# Fitting an antibody Fv to a strand-and-loop surface of a UPF0235 protein

How can a binder cover exposed leucines when charged side chains lie right beside them? Hydrophobic groups gain from leaving water, while charges pay for it unless they find polar partners. This site on UPF0235 protein A2731_00670, from the bacterial candidate phyla, poses that problem.

Target sequence: MTKDILIKVTPGASRDKIIEETENYLKIKIKATPTKGRANKALIKFLAEKYKIPASQIEIIKGLTSRNKLVRIYFI

Starting Fv, heavy chain (HC) and light chain (LC): VH: QVQLVQSGAEVKKPGASVKVSCKASGYTFTNYAMHWVRQAPGQGLEWIGEFFPPLNLTNYNEKFKSKATMTVDTSTNTAYMELSSLRSEDTAVYYCASNRHFEFSTGIAYWGQGTLVTVSS VL: DIQMTQSPSSLSASVGDRVTITCSASSSIRIVYWYQQKPGKAPKLLIYDTSNLQSGVPSRFSGSGSGTDYTFTISSLQPEDIATYYCQQYKKDSLTFGQGTKVEIK

Computed backbone of the complex, before any changes:
């Protein structure tokens, strides 16, 4: 089973937090990271902790270089 | 009833431009990706790119970044693709096509009828 | 970019035969889609998410696979199945089709 979630990421926060959440949408602040690759890894780690699943079950399928992302979660 | 209706066939000379339209109806146009795909005579399918309204995201196949420009008009539910600097190898049928479900990976379920663009001297 | 290589490029089989088409990805992927295209027509989605049958598609069509190797099967070829079949993947903001497999009746 998979679930796709629209996510808006704002880097530069002092800590990671959810600003807004609906069934298929998350607005998230992520601690400052110097590169987009590190921001993507931080996002995946945050989502893994939130959903209590391995990071390998989370894929950014659209918006790799954008703050607006479509993320797929593979539930086992 | 989902429909994607494309503009009619075009004949162009090398160096010209063409703009193909794709009018969508029967679903919420702004919820799903719109893809553009081409097929040269006797050849396979080539992905040109997509516009994904929920993220205001445009992705191009690298091969077509300098050739194609995709736009949308949400007030008329119409997608457009402009091809510039046409060459004879751009002769193809051009399709618009859409996913219906963003939550599931359902693939490209709806296709326009295709628009033949012929480039000849 | 992930290349999708279909095999064979064409085949000819009898009505009732089992037909198998493979699609090989240049690197690991999770999901493949399969399309049927008849001459002069737009492609039609048959299989989504590797193994799920699109609504209205006959049960003789099936898909399977994982990693880099994916298979599409017609369990009993029918005359109306004459078409070209394409695999497709989407990963990293990019979509690629296989080159197609033309299926004919002997």
């Amino acid at each position: 089973m998979t679930k796709d979630i629209l996510i808006k990421v704002t880097p530069g926060a002092s800590r990671d937090k959810i600003i807004e959440e609906t069934e298929n949408y998350l607005k998230i602040k992520i601690k400052a990271t110097p590169t987009k690759g590190r921001a993507n890894k931080a996002l995946i780690k945050f989502l893994a902790e939130k959903y209590k699943i391995p990071a390998s079950q989370i894929e950014i399928i659209k918006g790799l270089t954008s703050r607006n992302k479509l993320v797929r979660i593979y539930f086992i | 009833q989902v429909q994607l209706v494309q503009s009619g066939a075009e004949v162009k000379k090398p160096g010209a431009s063409v703009k193909v339209s794709c009018k969508a109806s029967g679903y919420t146009f702004t919820n799903y990706a719109m893809h553009w795909v081409r097929q040269a005579p006797g050849q396979g399918l080539e992905w040109i790119g997509e516009f994904f309204p929920p993220l205001n995201l445009t992705n191009y196949n690298e091969k077509f970044k300098s050739k194609a420009t995709m736009t949308v008009d949400t007030s008329t539910n119409t997608a457009y693709m402009e091809l510039s600097s046409l060459r004879s190898e751009d002769t193809a049928v051009y399709y618009c096509a859409s996913n219906r479900h963003f939550e599931f990976s359902t693939g490209i379920a709806y296709w326009g009828q295709g628009t033949l663009v012929t480039v000849s001297s | 970019d992930i290349q999708m290589t279909q095999s064979p490029s064409s085949l000819s089989a009898s009505v009732g035969d089992r037909v198998t088409i493979t699609c090989s990805a240049s690197s690991s992927i999770r999901i493949v889609y399969w399309y049927q295209q008849k001459p002069g027509k737009a492609p039609k989605l048959l299989i989504y998410d590797t193994s799920n049958l699109q609504s209205g598609v006959p049960s003789r069509f099936s898909g399977s696979g994982s990693g880099t190797d994916y298979t599409f099967t017609i369990s009993s070829l029918q005359p109306e199945d004459i078409a070209t079949y394409y695999c497709q993947q989407y990963k990293k903001d990019s979509l690629t089709f296989g080159q197609g497999t033309k299926v004919e009746i002997k």

Numbering is sequential along each chain, not by an antibody scheme, and residues without an HC or LC label belong to the target. All structures and outcomes here are computed predictions, with no affinity measurements behind them.

The target's strands present Leu6 and Leu70 along with Asp4, Lys62 and Arg72, while Gly63 and Leu64 lie in a loop. The starting Fv meets them through loops including CDR-H2, CDR-L1 and CDR-L3. Each step mutates the best design so far, called the baseline.

## Step 1: HC L55N/F102H, LC Y90W

HC Leu55 in CDR-H2 rests on Leu6, Asn68, Lys69 and Leu70. HC Phe102 in CDR-H3 grazes Asp4, Asn24 and Leu70, and LC Tyr90 in CDR-L3 lies against Lys62 and hydrogen-bonds to it. Predicted binding deteriorates sharply versus the baseline, which stays. No reliable pose emerges, so lost hydrophobic contact is only a possible cause.

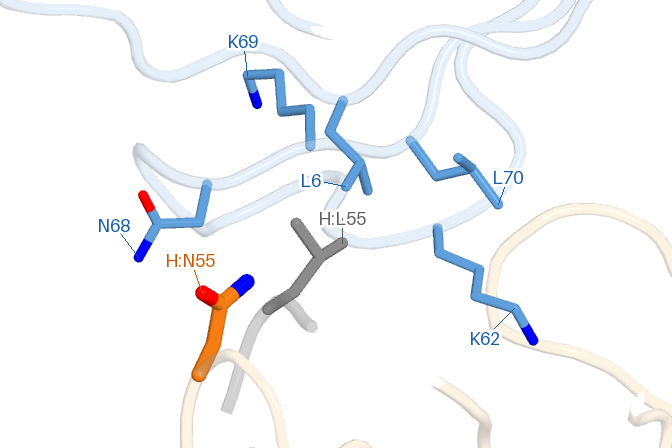
HC L55N overlaid on the earlier pose near Leu6, Asn68, Lys69 and Leu70, with the old side chain gray, the new one orange and target residues blue. In every panel, a dashed line is a polar contact in that particular model; the description keeps to bonds found in a majority of the models.

## Step 2: HC I108L

HC Ile108 in CDR-H3 has no lasting contact with the target. Modelled binding after the mutation is better than the baseline's, and it is carried forward. The leucine makes no steady contact either, so any explanation is indirect: moving the side-chain branch may help the loop settle.

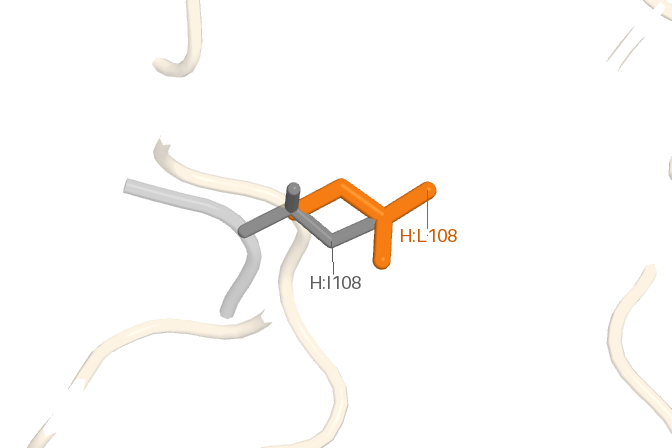
HC I108L, with no target residue close enough to draw.

## Step 3: HC F52D/L55I

HC Phe52 in CDR-H2 covers Leu6, Lys62 and Leu70, sharing both leucines with HC Leu55. For this pair, the model expects binding to fall steeply, and the baseline stands. The complex cannot be placed with confidence. A carboxylate against leucines would plausibly be costly, though the two mutations are not separated.

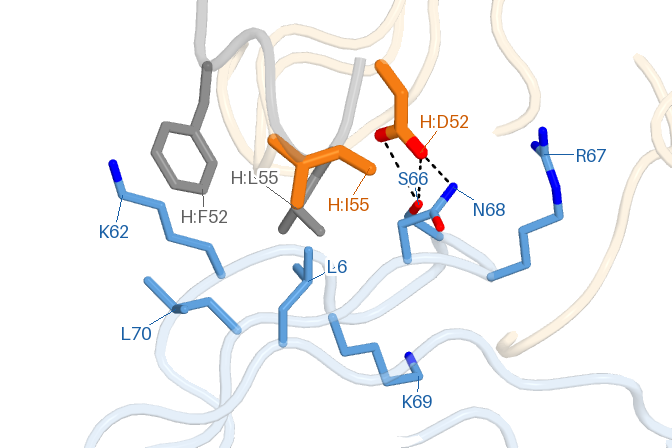
HC F52D/L55I near Leu6, Lys62, Asn68, Lys69 and Leu70.

## Step 4: LC Q54E/K92G

LC Gln54 in CDR-L2 does not engage the target, while LC Lys92 in CDR-L3 leans on Leu64. With both mutations, computed binding is down against the baseline, so the pair is dropped. LC Glu54 gains no partner and LC Gly92 only brushes Leu64. Lost packing or the more negative charge could contribute.

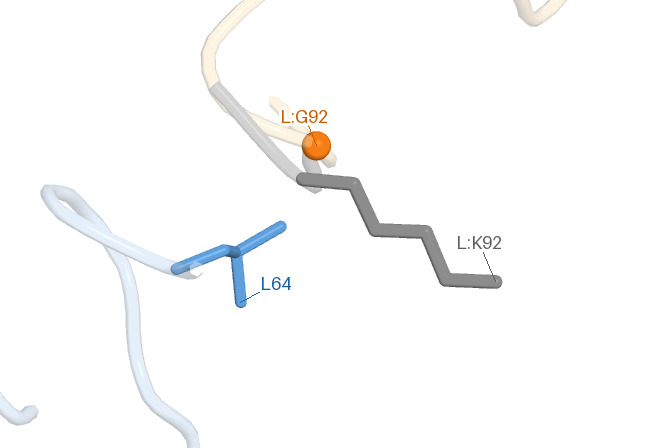
LC K92G beside Leu64.

## Step 5: HC L55R/F104Y/T106L

HC Leu55 and, from CDR-H3, HC Phe104 both sit on Leu6 and Leu70, while HC Thr106 skims Ile61 and Lys62. In silico, these mutations should greatly lower affinity, and none is kept. There is no trustworthy pose to inspect, but adding charge and a hydroxyl over the leucines may be unfavorable.

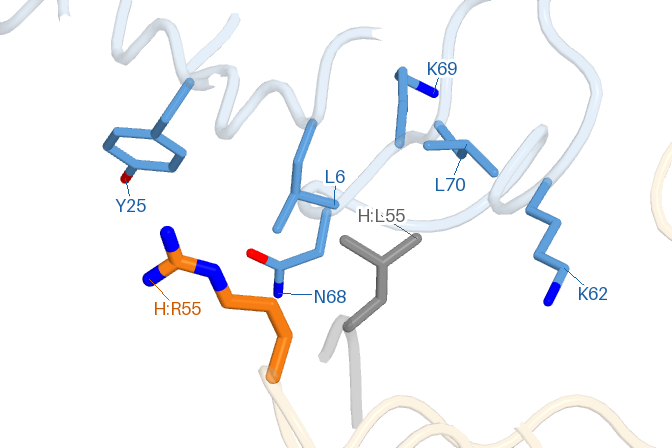
HC L55R near Leu6, Asn68, Lys69 and Leu70.

## Step 6: HC E103S/G107Y, LC K92G

In CDR-H3, HC Glu103 lies near the similarly charged Asp4, and HC Gly107 has no steady partner. LC Lys92 rests on Leu64. Swap in all three mutations and the Fv ends up a stronger predicted binder, becoming the baseline.

HC Ser103 lightly touches Asp4 and Arg72, HC Tyr107 makes no steady contact, and LC Gly92 grazes Ile61 and Leu64. HC Phe102 takes over Leu6 and Leu70 from HC Phe104 and settles against Asn24, while LC Tyr90 loses its hydrogen bond to Lys62. Relief of charge repulsion is a plausible reason, though not isolated. LC K92G has now appeared in both a loss and a gain, so its own effect is unclear.

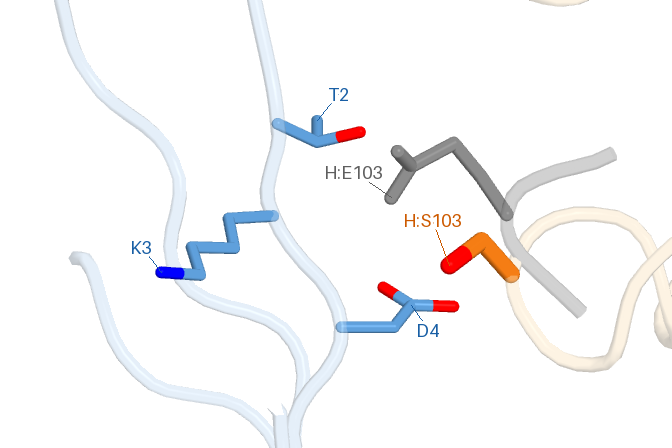
HC E103S beside Thr2, Lys3 and Asp4.

## Step 7: LC I31L/L95M

LC Ile31 in CDR-L1 currently contacts Tyr74, and LC Leu95 in CDR-L3 has no regular contact. Predicted binding improves over the baseline, and both mutations are kept. LC Leu31 reaches Arg72 as well as Tyr74, LC Met95 remains unengaged, and HC Ser105 gains a hydrogen bond to Lys62. A better fit around these basic residues may be responsible.

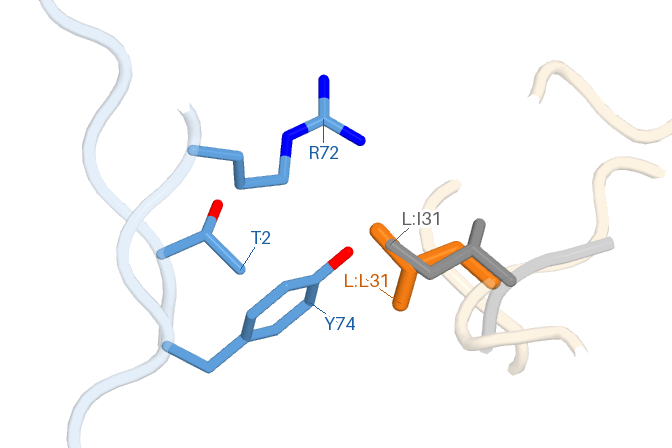
LC I31L with Thr2, Arg72 and Tyr74.

## Step 8: LC Y90W/K91P

LC Tyr90 lies against Ile61 and Lys62, and its neighbor LC Lys91 just reaches Glu59. Modelled binding afterward is far worse than that of the baseline, which is retained. LC Trp90 keeps Ile61 but loses Lys62, and LC Pro91 still grazes Glu59. The larger ring may fit poorly, or proline may distort CDR-L3.

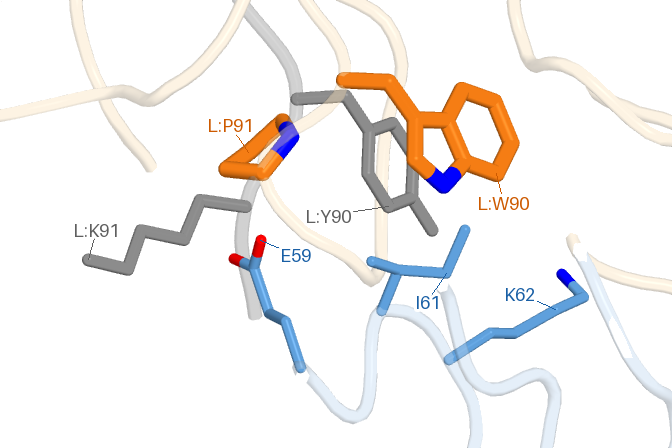
LC Y90W/K91P with Glu59, Ile61 and Lys62.

## Step 9: LC R30N/L31Y

In CDR-L1, LC Arg30 hydrogen-bonds to the Ser56 backbone and rests on Tyr74, while LC Leu31 contacts Arg72 and Tyr74. The model expects binding to fall a long way, so the baseline stays.

LC Asn30 bonds to Glu59 instead, and LC Tyr31 keeps only Tyr74. Some contacts form elsewhere, but hydrogen bonds from HC Ser105 to Lys62, HC Thr106 to Arg72 and LC Asp93 to Ile61 disappear. Changes on both chains suggest that the whole Fv sits less favorably.

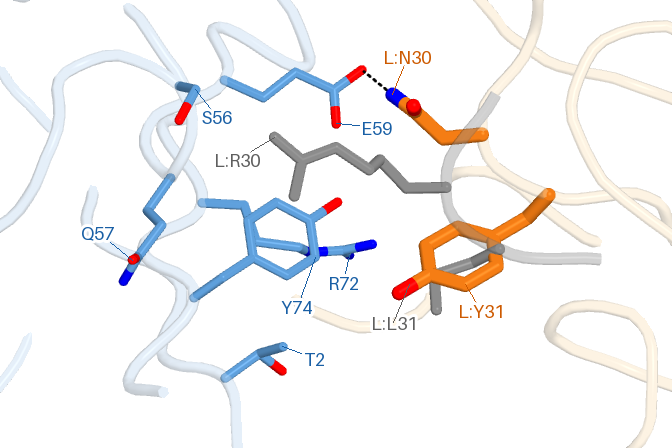
LC R30N/L31Y near Ser56, Glu59, Arg72 and Tyr74.

## Step 10: HC L55I, LC D93S

HC Leu55 spans Leu6, Asn68, Lys69 and Leu70. LC Asp93 in CDR-L3 contacts Lys62 and hydrogen-bonds to the backbone of Ile61, Gly63 and Leu64. With these mutations, computed binding is down against the baseline, and neither is kept.

HC Ile55 loses both leucines, and LC Ser93 bonds only to Ile61. LC Tyr90 replaces HC Ser105 in a hydrogen bond to Lys62. Reduced leucine coverage and a looser hold on the target loop are both plausible costs.

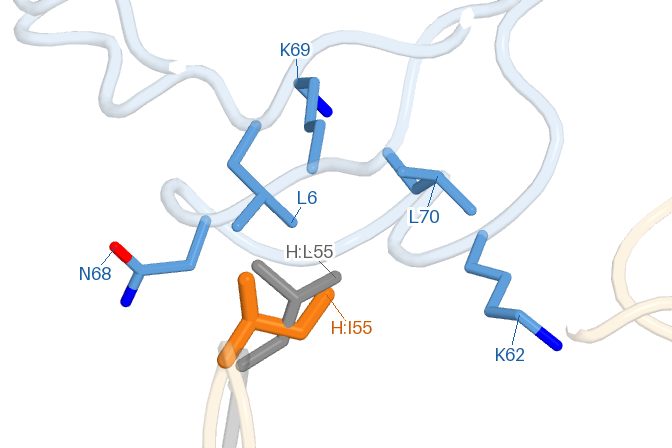
HC L55I with Leu6, Asn68, Lys69 and Leu70.

## Step 11: HC N31D

HC Asn31 in CDR-H1 makes no persistent contact. In silico, the mutation should not appreciably alter affinity, and the baseline is unchanged. The aspartate also lacks a target partner, so its charge probably stays in water.

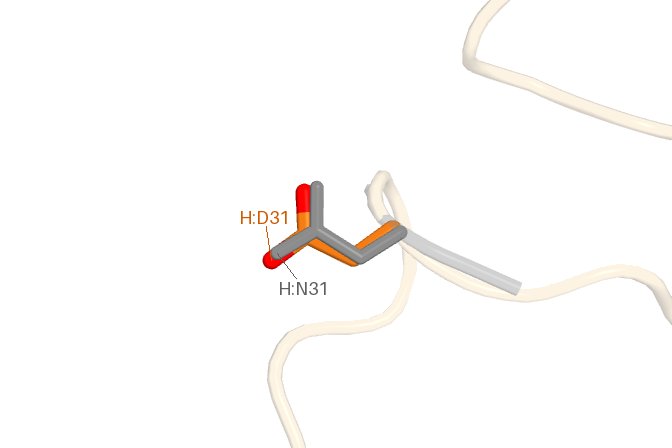
HC N31D, with no target residue within drawing range.

## Step 12: HC Y32S/P53L/N56G

HC Tyr32 in CDR-H1 and HC Pro53 and HC Asn56 in CDR-H2 all lack steady target contacts. Swap in the three mutations and the Fv ends up a stronger binder in the model, making it the baseline.

None of the new residues engages the target. LC Asp93 gains packing against Leu64 but loses its backbone bond to Ile61, while HC Leu55 eases off Leu70 and LC Leu31 off Arg72. These contacts do not explain the gain.

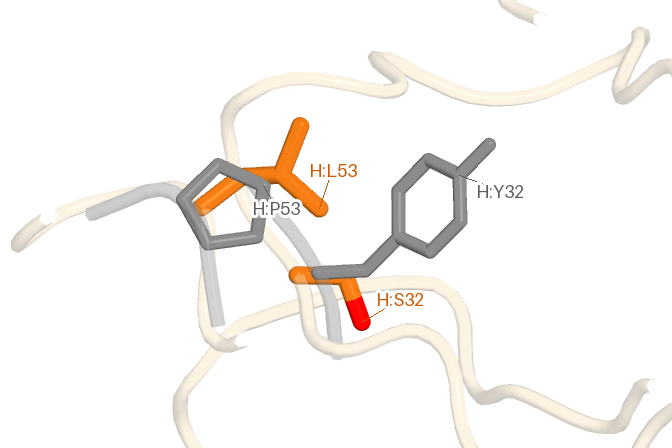
HC Y32S/P53L, with no target residue near enough to show.

## Step 13: HC F52A/T106P

HC Phe52 covers Leu6, Lys62 and Leu70, and HC Thr106 hydrogen-bonds to Arg72. Predicted binding deteriorates severely versus the baseline, and the pair is discarded. HC Ala52 no longer reaches the target, HC Pro106 touches Ile61 instead of Arg72, and HC Ser105 loses its backbone bond to Lys62. New contacts from HC Leu55 and LC Leu31 apparently cannot make up for the missing ring and hydrogen bonds.

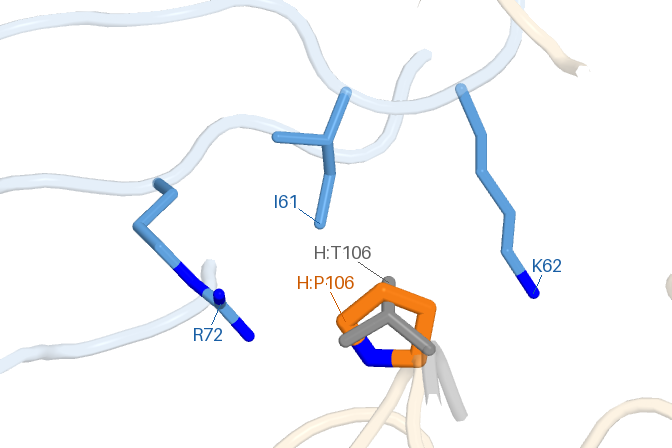
HC T106P with Ile61, Lys62 and Arg72.

## Step 14: HC L57D/F102I, LC D93Y

HC Leu57 in CDR-H2 flanks Lys62, and HC Phe102 covers Asp4, Leu6, Asn24 and Leu70. LC Asp93 contacts Lys62 and Leu64 and bonds to the Gly63 and Leu64 backbone. Computed binding after these mutations is much worse than that of the baseline, which stands.

HC Asp57 merely grazes Gly63, HC Ile102 keeps only Leu70, and LC Tyr93 lies on Ile61 and Lys62 without the loop hydrogen bonds. HC Phe52 also loses Leu6. Any of these losses could matter.

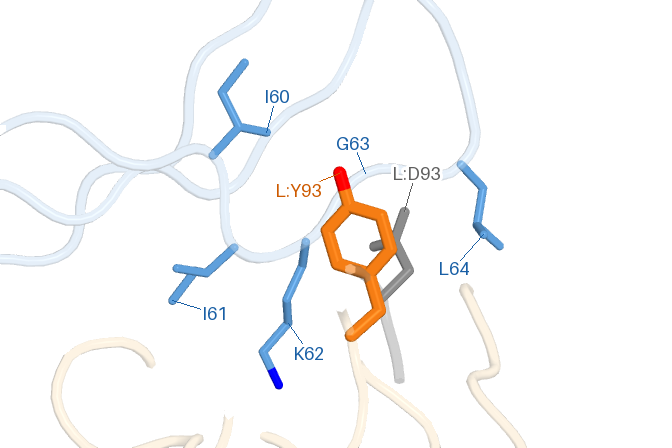
LC D93Y beside Ile61, Lys62, Gly63 and Leu64.

## Step 15: HC E50D/F52S, LC L31S

HC Glu50 in CDR-H2 lies against Lys62 in a salt bridge, HC Phe52 covers that lysine, Leu6 and Leu70, and LC Leu31 now only brushes Arg72 and Tyr74. With these mutations, predicted binding is down against the baseline, so they are left behind.

HC Asp50 keeps the salt bridge, HC Ser52 hydrogen-bonds to Lys62, and LC Ser31 loses contact. HC Ser103 gains bonds to Asp4 and Arg72 as HC Thr106 releases Arg72. The added polar contacts may only partly repay the lost aromatic packing.

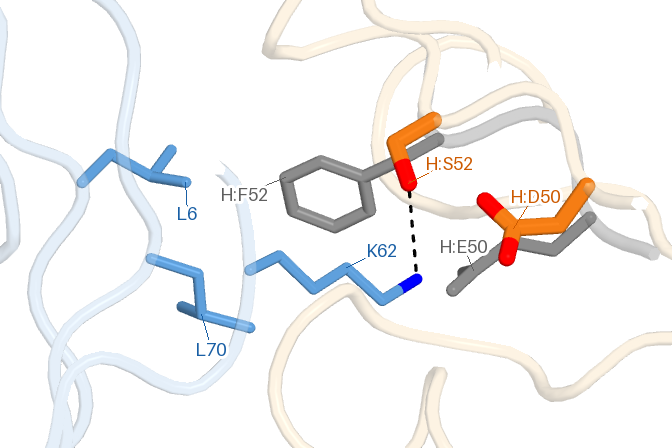
HC E50D/F52S with Leu6, Lys62 and Leu70.

## The resulting design

The best design is that of step 12, which carries HC Y32S/P53L/N56G/E103S/G107Y/I108L and LC I31L/K92G/L95M. It is predicted to bind far better than the starting Fv, with a confidently modelled interface.

Final sequence: VH: QVQLVQSGAEVKKPGASVKVSCKASGYTFTNSAMHWVRQAPGQGLEWIGEFFLPLGLTNYNEKFKSKATMTVDTSTNTAYMELSSLRSEDTAVYYCASNRHFSFSTYLAYWGQGTLVTVSS VL: DIQMTQSPSSLSASVGDRVTITCSASSSIRLVYWYQQKPGKAPKLLIYDTSNLQSGVPSRFSGSGSGTDYTFTISSLQPEDIATYYCQQYKGDSMTFGQGTKVEIK

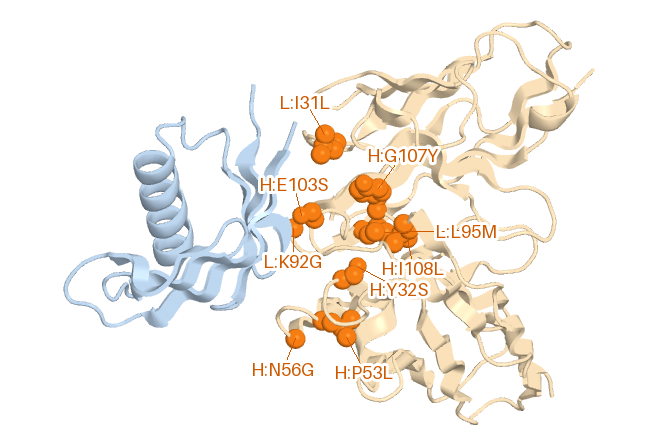
The final complex, with the target pale blue, the binder pale orange and side chains that differ from the start as orange spheres.

## What this target wants

The predictions favor hydrophobic cover over Leu6 and Leu70: phenylalanines at HC 52 and HC 102, with HC Pro54 and HC Leu55 adding to Leu6. They favor surrounding Lys62 with an acid at HC 50, a hydrogen-bonding serine at HC 105, and packing from HC Leu57 and LC Tyr90. Around this core, the preferred design holds the Gly63 and Leu64 backbone with LC Asp93, Arg72 with the small polar HC Thr106, and Ser56 and Tyr74 with the long LC Arg30. Near Asp4, a small neutral residue at HC 103 appears preferable to an acid.

They disfavor small or polar residues at HC 52, replacing HC Leu55 even with isoleucine, tryptophan at LC 90, and giving up LC Asp93. These lessons come from combined mutations, so each position's share is uncertain. Loop positions without direct contacts are also worth varying, since some predicted gains arise there.